Engineer: The target is the BTB domain of human transcription regulator protein BACH1.

Target sequence: CDVTIFVEGQRFRAHRSVLAACSSYFHSRIVGQADGELNITLPEEVTVKGFEPLIQFAYTAKLILSK

Starting minibinder sequence: NKLSPKEKEKLVKRRIKKAAKVLRKNGLDELADALESDDDDESEYISTAKSMIKNLIYIHIAQFEEDPDITEEEAEDDLLKEVDRLAKAIAALN

In silico complex, binder last:
């Protein structure tokens, strides 16, 4: 993992290539950056409840909504 | 492109309406209604999906605020493409 994303104070570790492929927001943050560790803090309104399944969808192309 | 609290609130309401139209286009009327309503008498399935879409809305508002070269319309278009992709994945679960 080469990116750390902060949501509601919780850390999510991810790969630049995965995030950039599925999100124009992350693409713009990643492609213009030099190599190395990248830290992104998402807006305060963003929740873990909604972000966790979004990142799982990015990695697996499968949506898990069975709660 | 920093938005005041009032401007952000107005933009969020507009983005919710636009996202709901995309959901209905994909046959997800119940989720679209839940997104436009503040009613939380909903299944955990609907609640989680609603949270995902709200997260996308706020992320793309931040995209507009943080990128000096993107227009509001371009950020909205990016949002709606991601909502459509999500909506198709949700529809496929049925």
């Amino acid at each position: 993992c080469d990116v750390t994303i902060f949501v509601e104070g919780q850390r999510f570790r991810a790969h630049r290539s995965v995030l950039a492929a599925c999100s124009s927001y992350f693409h713009s943050r990643i492609v213009g950056q030099a190599d190395g560790e990248l830290n992104i803090t998402l807006p305060e309104e963003v929740t873990v409840k909604g972000f966790e399944p979004l990142i799982q969808f990015a990695y697996t192309a499968k949506l898990i909504l069975s709660k | 492109n920093k938005l005041s609290p009032k401007e952000k609130e107005k933009l969020v309401k507009r983005r919710i309406k636009k996202a709901a139209k995309v959901l209905r286009k994909n046959g997800l009327d119940e989720l679209a209604d839940a997104l436009e309503s503040d009613d939380d008498d909903e299944s955990e399935y609907i609640s989680t999906a609603k949270s995902m879409i709200k997260n996308l809305i706020y992320i793309h508002i931040a995209q507009f605020e943080e990128d000096p070269d993107i227009t509001e319309e371009e950020a909205e278009d990016d949002l709606l493409k991601e909502v459509d992709r999500l909506a198709k994945a949700i529809a496929a679960l049925n």

Analyst: Every structure and every effect on binding described here is computed by a prediction model, not measured in a laboratory.

Engineer: Up, down or flat: predicted binding after Lys8Leu and Met52Ala in the binder?

Analyst: Flat, so the starting design remains the running best. In helix 1, Leu8 gives up lysine's salt bridge to target Glu45. In helix 3, Ala52 still touches target Gly50 and Leu54 but no longer reaches Pro53 or Leu63. The losses seem tolerable, though the pairing hides each mutation's own effect.

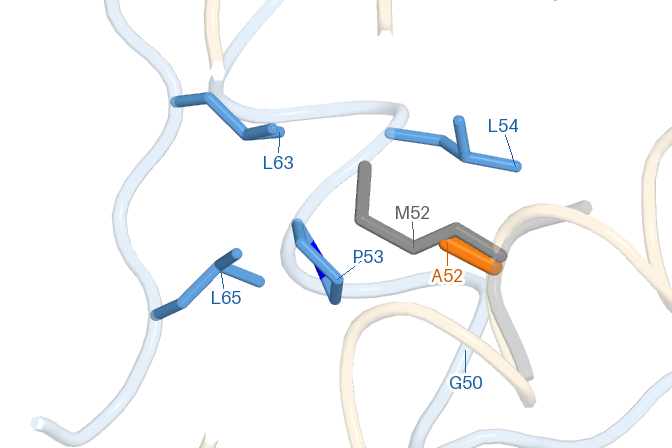
Met52Ala, with the old side chain in gray, the new in orange, and target Gly50, Pro53, Leu54 and Leu63 in blue. Throughout, dashed lines are the polar contacts of just the one model drawn; the description keeps to bonds found in a majority of the models.

Engineer: Briefly, what is the expected effect of Asn55His?

Analyst: Essentially none, and it is not kept. Asn55, in helix 3, hydrogen-bonds to the backbone of target Thr47 and rests against Val46 and Gly50. Histidine retains Val46 and trades the rest for target Phe51 and Leu54, so ring packing may offset the lost bond.

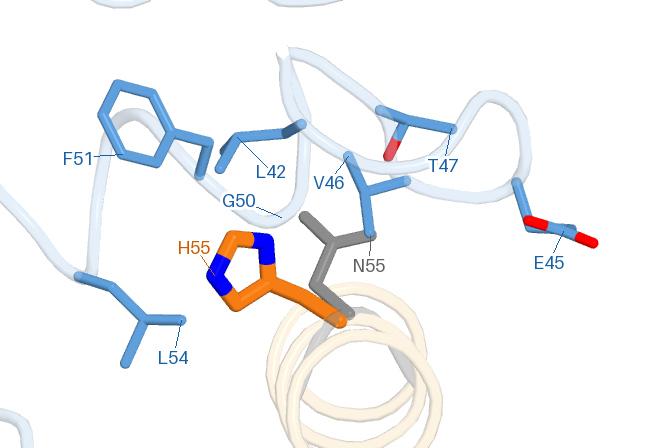
Asn55His beside target Val46, Thr47, Gly50, Phe51 and Leu54.

Engineer: Suppose Ala89Thr were introduced. What would happen to binding?

Analyst: Little change is predicted, so alanine stays. This helix 4 residue lies against target Phe57 and Leu63, while threonine meets only Phe57. Its hydroxyl finds no hydrogen-bond partner on this hydrophobic patch.

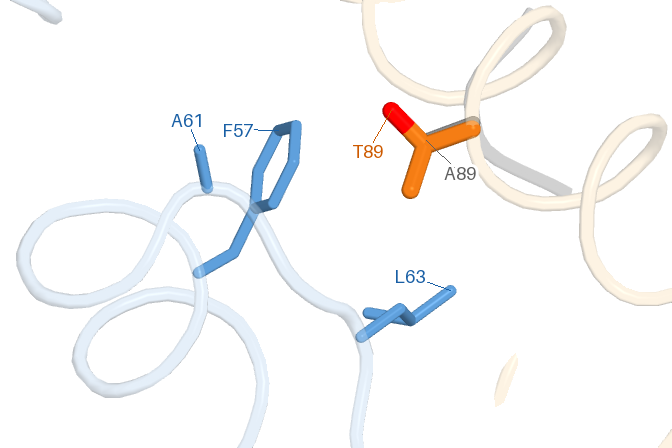
Ala89Thr with target Phe57, Ala61 and Leu63.

Engineer: Does the Ala49Val variant gain or lose affinity compared with the running best?

Analyst: Neither; modelled affinity is conserved, and the mutation is dropped. Ala49, in helix 3, only grazes target Leu65, whereas valine packs against it. However, binder Thr48 and Leu93 lose touch with that leucine, so packing may simply be redistributed.

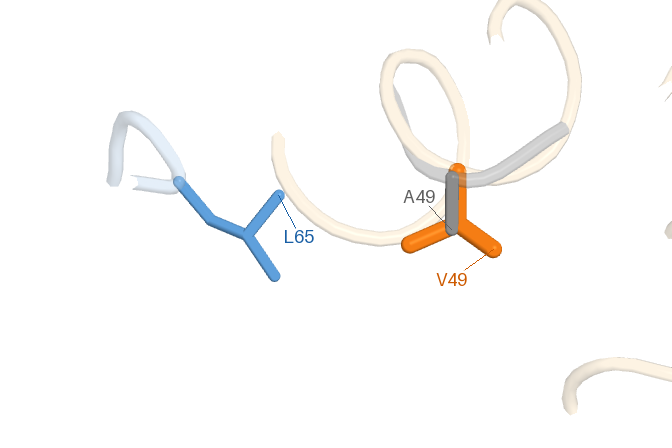
Ala49Val next to target Leu65.

Engineer: Is the Met52Ser variant a stronger or weaker binder than the running best?

Analyst: Slightly stronger in the prediction, and it becomes the running best. Like alanine, serine keeps target Gly50 and Leu54 while losing Pro53 and Leu63, but it also hydrogen-bonds to the Gly50 backbone. Glycine leaves its backbone accessible to a small polar neighbour, which may explain the edge. Binder Ala49 and Leu86 also gain packing with target Leu65 and Leu54, respectively.

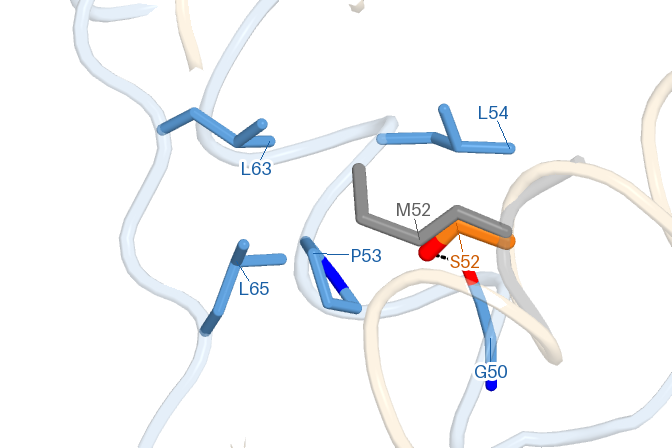
Met52Ser facing target Gly50, Pro53, Leu54 and Leu63.

Engineer: Is predicted binding up, down or flat after Asn55Ile?

Analyst: Down, so Asn55 stays. Isoleucine adds contact with target Phe51 and Leu54 but cannot bond to the Thr47 backbone, and binder Ser51 loses target Lys49. Histidine loses the same bond without penalty, so that alone is no explanation. Perhaps the beta-branched isoleucine fits this helical site less well.

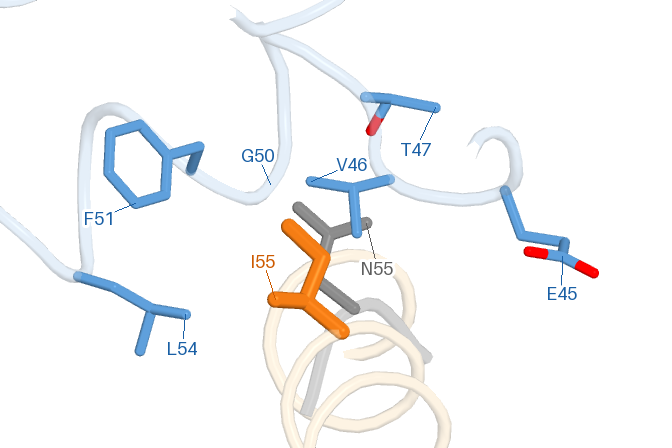
Asn55Ile among target Val46, Thr47, Gly50, Phe51 and Leu54.

Engineer: In short, what should Gln63Leu do to binding?

Analyst: It is expected to enhance binding slightly, and it is carried forward. The binder's Gln63, in helix 3, hydrogen-bonds to target Ser24 and touches Tyr25. Leucine gives up the bond and packs against both, plausibly because a nonpolar side chain suits the aromatic ring. Binder Ala62 now meets Tyr25 too, and binder Asp67 bonds to target Ser28.

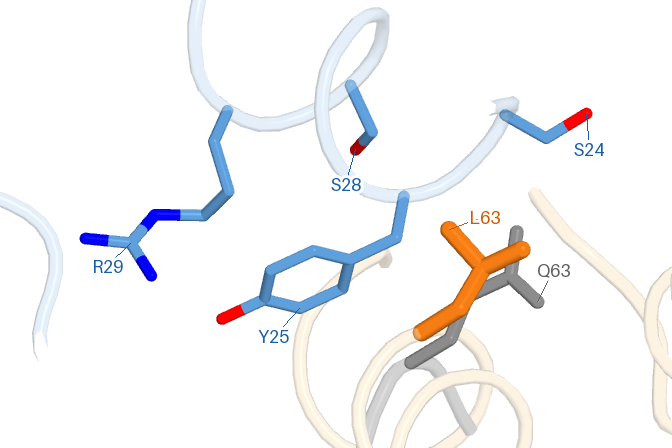
Gln63Leu near target Ser24, Tyr25, Ser28 and Arg29.

Engineer: If Ala62Phe were introduced next door, what would happen?

Analyst: Binding is predicted to weaken, so alanine is retained. Phenylalanine touches the same target residues, Tyr25 and Pro43. Meanwhile binder Leu63 and Asp78 lose their respective packing and hydrogen bond with target Ser24, and binder Asp67 loses its bond to target Ser28. The bulky ring may be displacing its neighbours.

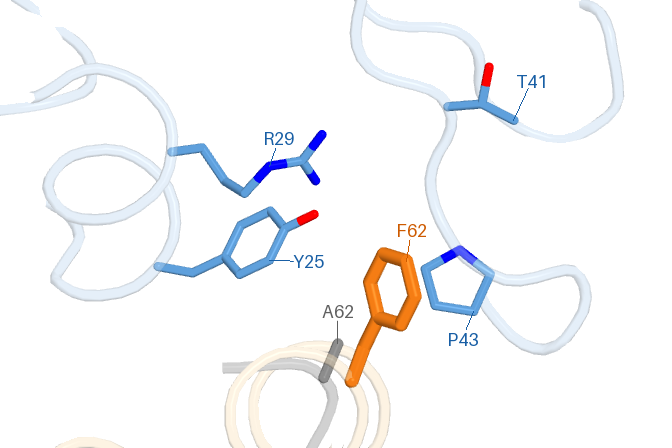
Ala62Phe with target Tyr25, Arg29, Thr41 and Pro43.

Engineer: Explain whether the Asp78Gln variant gains or loses affinity.

Analyst: Neither; computed affinity holds, and the running best is unchanged. From helix 4, both side chains touch and hydrogen-bond to target Ser24, suggesting that this contact does not need a negative charge.

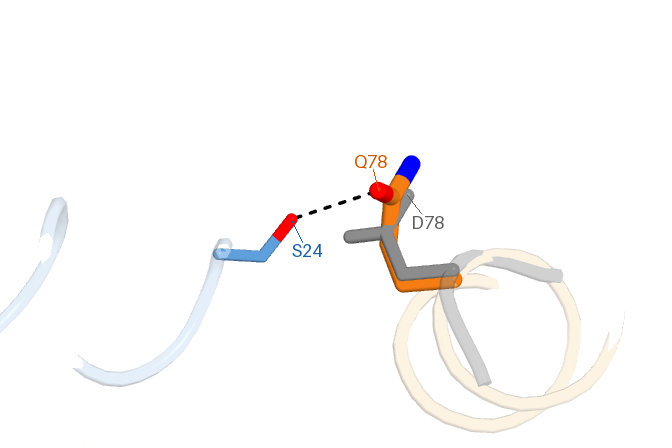
Asp78Gln beside target Ser24.

Engineer: Is a variant with Lys2Pro and Ser52Met stronger or weaker than the running best?

Analyst: Slightly weaker as modelled, so it is set aside. Binder position 2 is in a loop, with no consistent target contact either way. Methionine recovers target Pro53 and Leu63 but forfeits the Gly50 backbone bond. That fits serine's earlier small advantage, although proline could also contribute.

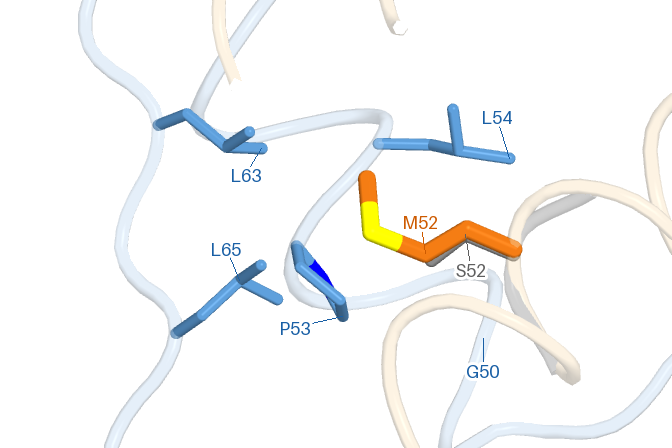
Ser52Met facing target Gly50, Pro53, Leu54 and Leu63.

Engineer: Up, down or flat: predicted binding after Ala49Leu, Ser52Met, Asp78Ser and Leu93Gln together?

Analyst: Up, and this variant is the new running best. Leu49 reaches target Leu63 as well as Leu65, and Met52 again exchanges the Gly50 bond for broader packing. Ser78 preserves the bond to target Ser24. In helix 4, Leu93 only brushes the target, whereas Gln93 lies against target Leu63 and bonds to its backbone. Positions 49, 52 and 93 thus converge on one target leucine, even as binder Leu86 and Ala89 leave it. Methionine may do better in this company, but no single mutation can take the credit.

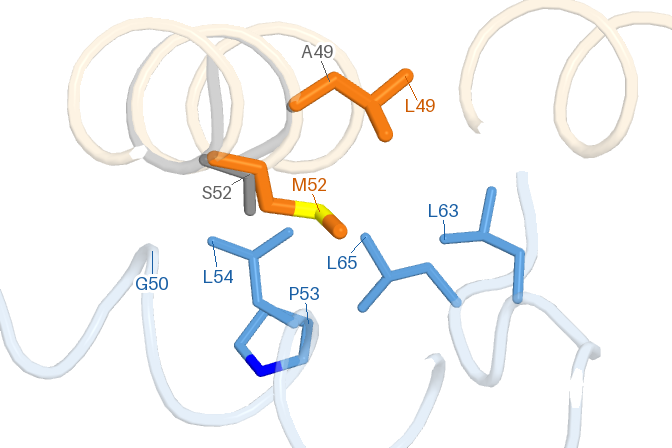
Ser52Met and Ala49Leu with target Gly50, Pro53, Leu54, Leu63 and Leu65.

Engineer: What is the short answer on Glu66Tyr?

Analyst: It is expected to have no real effect, so Glu66 stays. This helix 3 glutamate forms a salt bridge with target Arg29 and a hydrogen bond with Tyr25. Tyrosine instead leans on target Ser28 and Arg29, apparently an even exchange of polar bonds for packing.

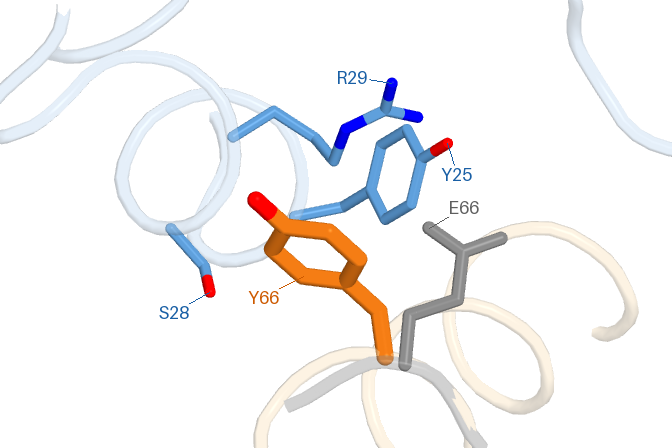
Glu66Tyr near target Tyr25, Ser28 and Arg29.

Engineer: Suppose His60Asn and Asp67Asn went in together. How would binding respond?

Analyst: It is predicted to improve, and both join the running best. Position 60, in helix 3, has no lasting target contact before or after. In the following loop, Asn67 loses aspartate's bond to target Ser28. Binder Arg85 gains a bond to the backbone of target Cys22, but binder Glu66 loses its polar links to Tyr25 and Arg29. These contacts do not readily explain the gain, and neither mutation is isolated.

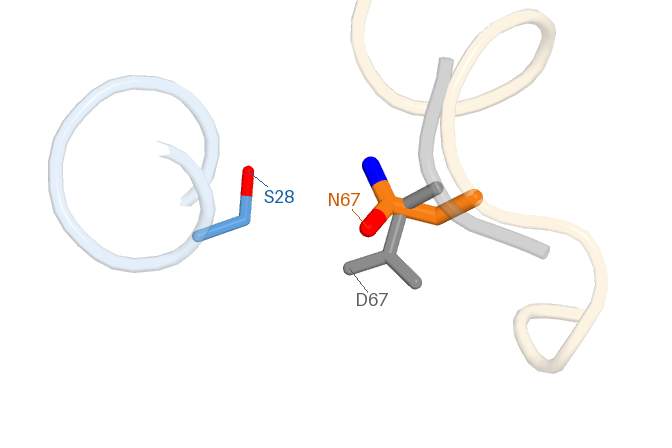
Asp67Asn beside target Ser28.

Engineer: Does a variant with Tyr45Thr, Thr48Glu, Pro68Asp and Arg85Ser gain or lose affinity?

Analyst: It loses predicted affinity and is discarded. In helix 3, Tyr45 lies along target Leu65, Ser66 and Lys67, while threonine offers only a bond to the Lys67 backbone. Glu48 keeps target Leu65, adds Pro53 and hydrogen-bonds to Ser66. Loop position 68 has no stable target contact in either form. In helix 4, Ser85 loses arginine's bond to target Cys22 and most of its contact with Phe57. Removing the large side chains may cost more than the new bonds repay, though the effects cannot be separated.

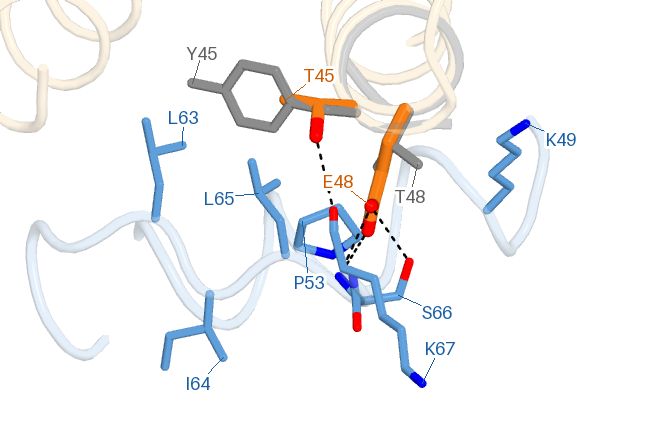
Thr48Glu and Tyr45Thr with target Pro53, Leu65, Ser66 and Lys67.

Engineer: Is the Ile90Thr variant stronger or weaker than the running best?

Analyst: Neither; it is modelled as about on par, and Ile90 stays. Both beta-branched side chains reach target Leu63 from helix 4, so the smaller, more polar one appears sufficient.

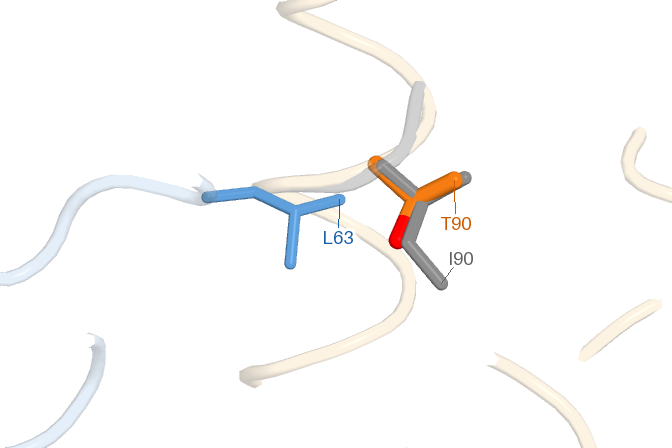
Ile90Thr next to target Leu63.

Engineer: Which design is best overall?

Analyst: The running best after His60Asn and Asp67Asn, which is predicted to bind far better than the start, with a confidently modelled interface. It carries Ala49Leu, His60Asn, Gln63Leu, Asp67Asn, Asp78Ser and Leu93Gln, with position 52 back to methionine.

Final sequence: NKLSPKEKEKLVKRRIKKAAKVLRKNGLDELADALESDDDDESEYISTLKSMIKNLIYINIALFEENPDITEEEAEDSLLKEVDRLAKAIAAQN

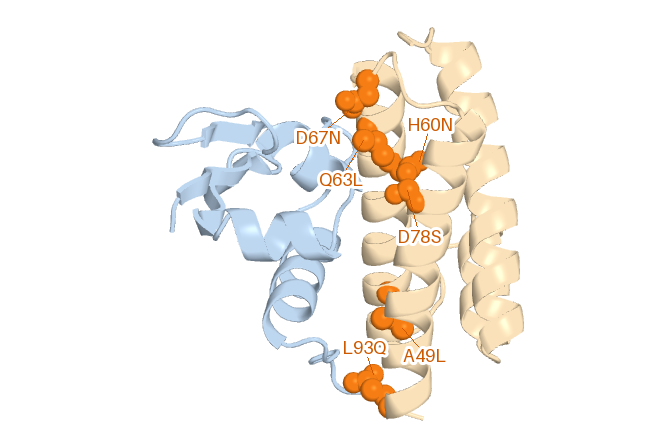
The final complex, with the target in pale blue, the binder in pale orange, and side chains that differ from the start as orange spheres.

Engineer: What does this target want from a binder?

Analyst: The predictions favor nonpolar packing from helices 3 and 4, bordered by hydrogen bonds. Binder Tyr45, Leu49, Met52 and Leu56 cover the target's patch of Leu54, Leu63 and Leu65, while binder Arg85, Leu86 and Ala89 meet target Phe57. Position 52 can use either serine's backbone bond or methionine's reach, apparently depending on its neighbours. At target Tyr25, the favored pairing is a small residue at binder position 62 and leucine at 63.

Around that core, the favored design has polar side chains at 55, 85 and 93 bonding to the target's backbone, and a hydrogen-bonding residue at 78 for target Ser24. Binder Lys8 and Glu44 pair with target Glu45 and Lys49, though the Lys8 bridge looks dispensable. Asparagines at 60 and 67 are favored together, for unclear reasons.

The predictions argue against phenylalanine at 62, isoleucine at 55, and the combined change that shortens Tyr45 and Arg85. Each of those variants forms new contacts yet is predicted to bind worse, so weigh any added contact against what the surrounding interface gives up.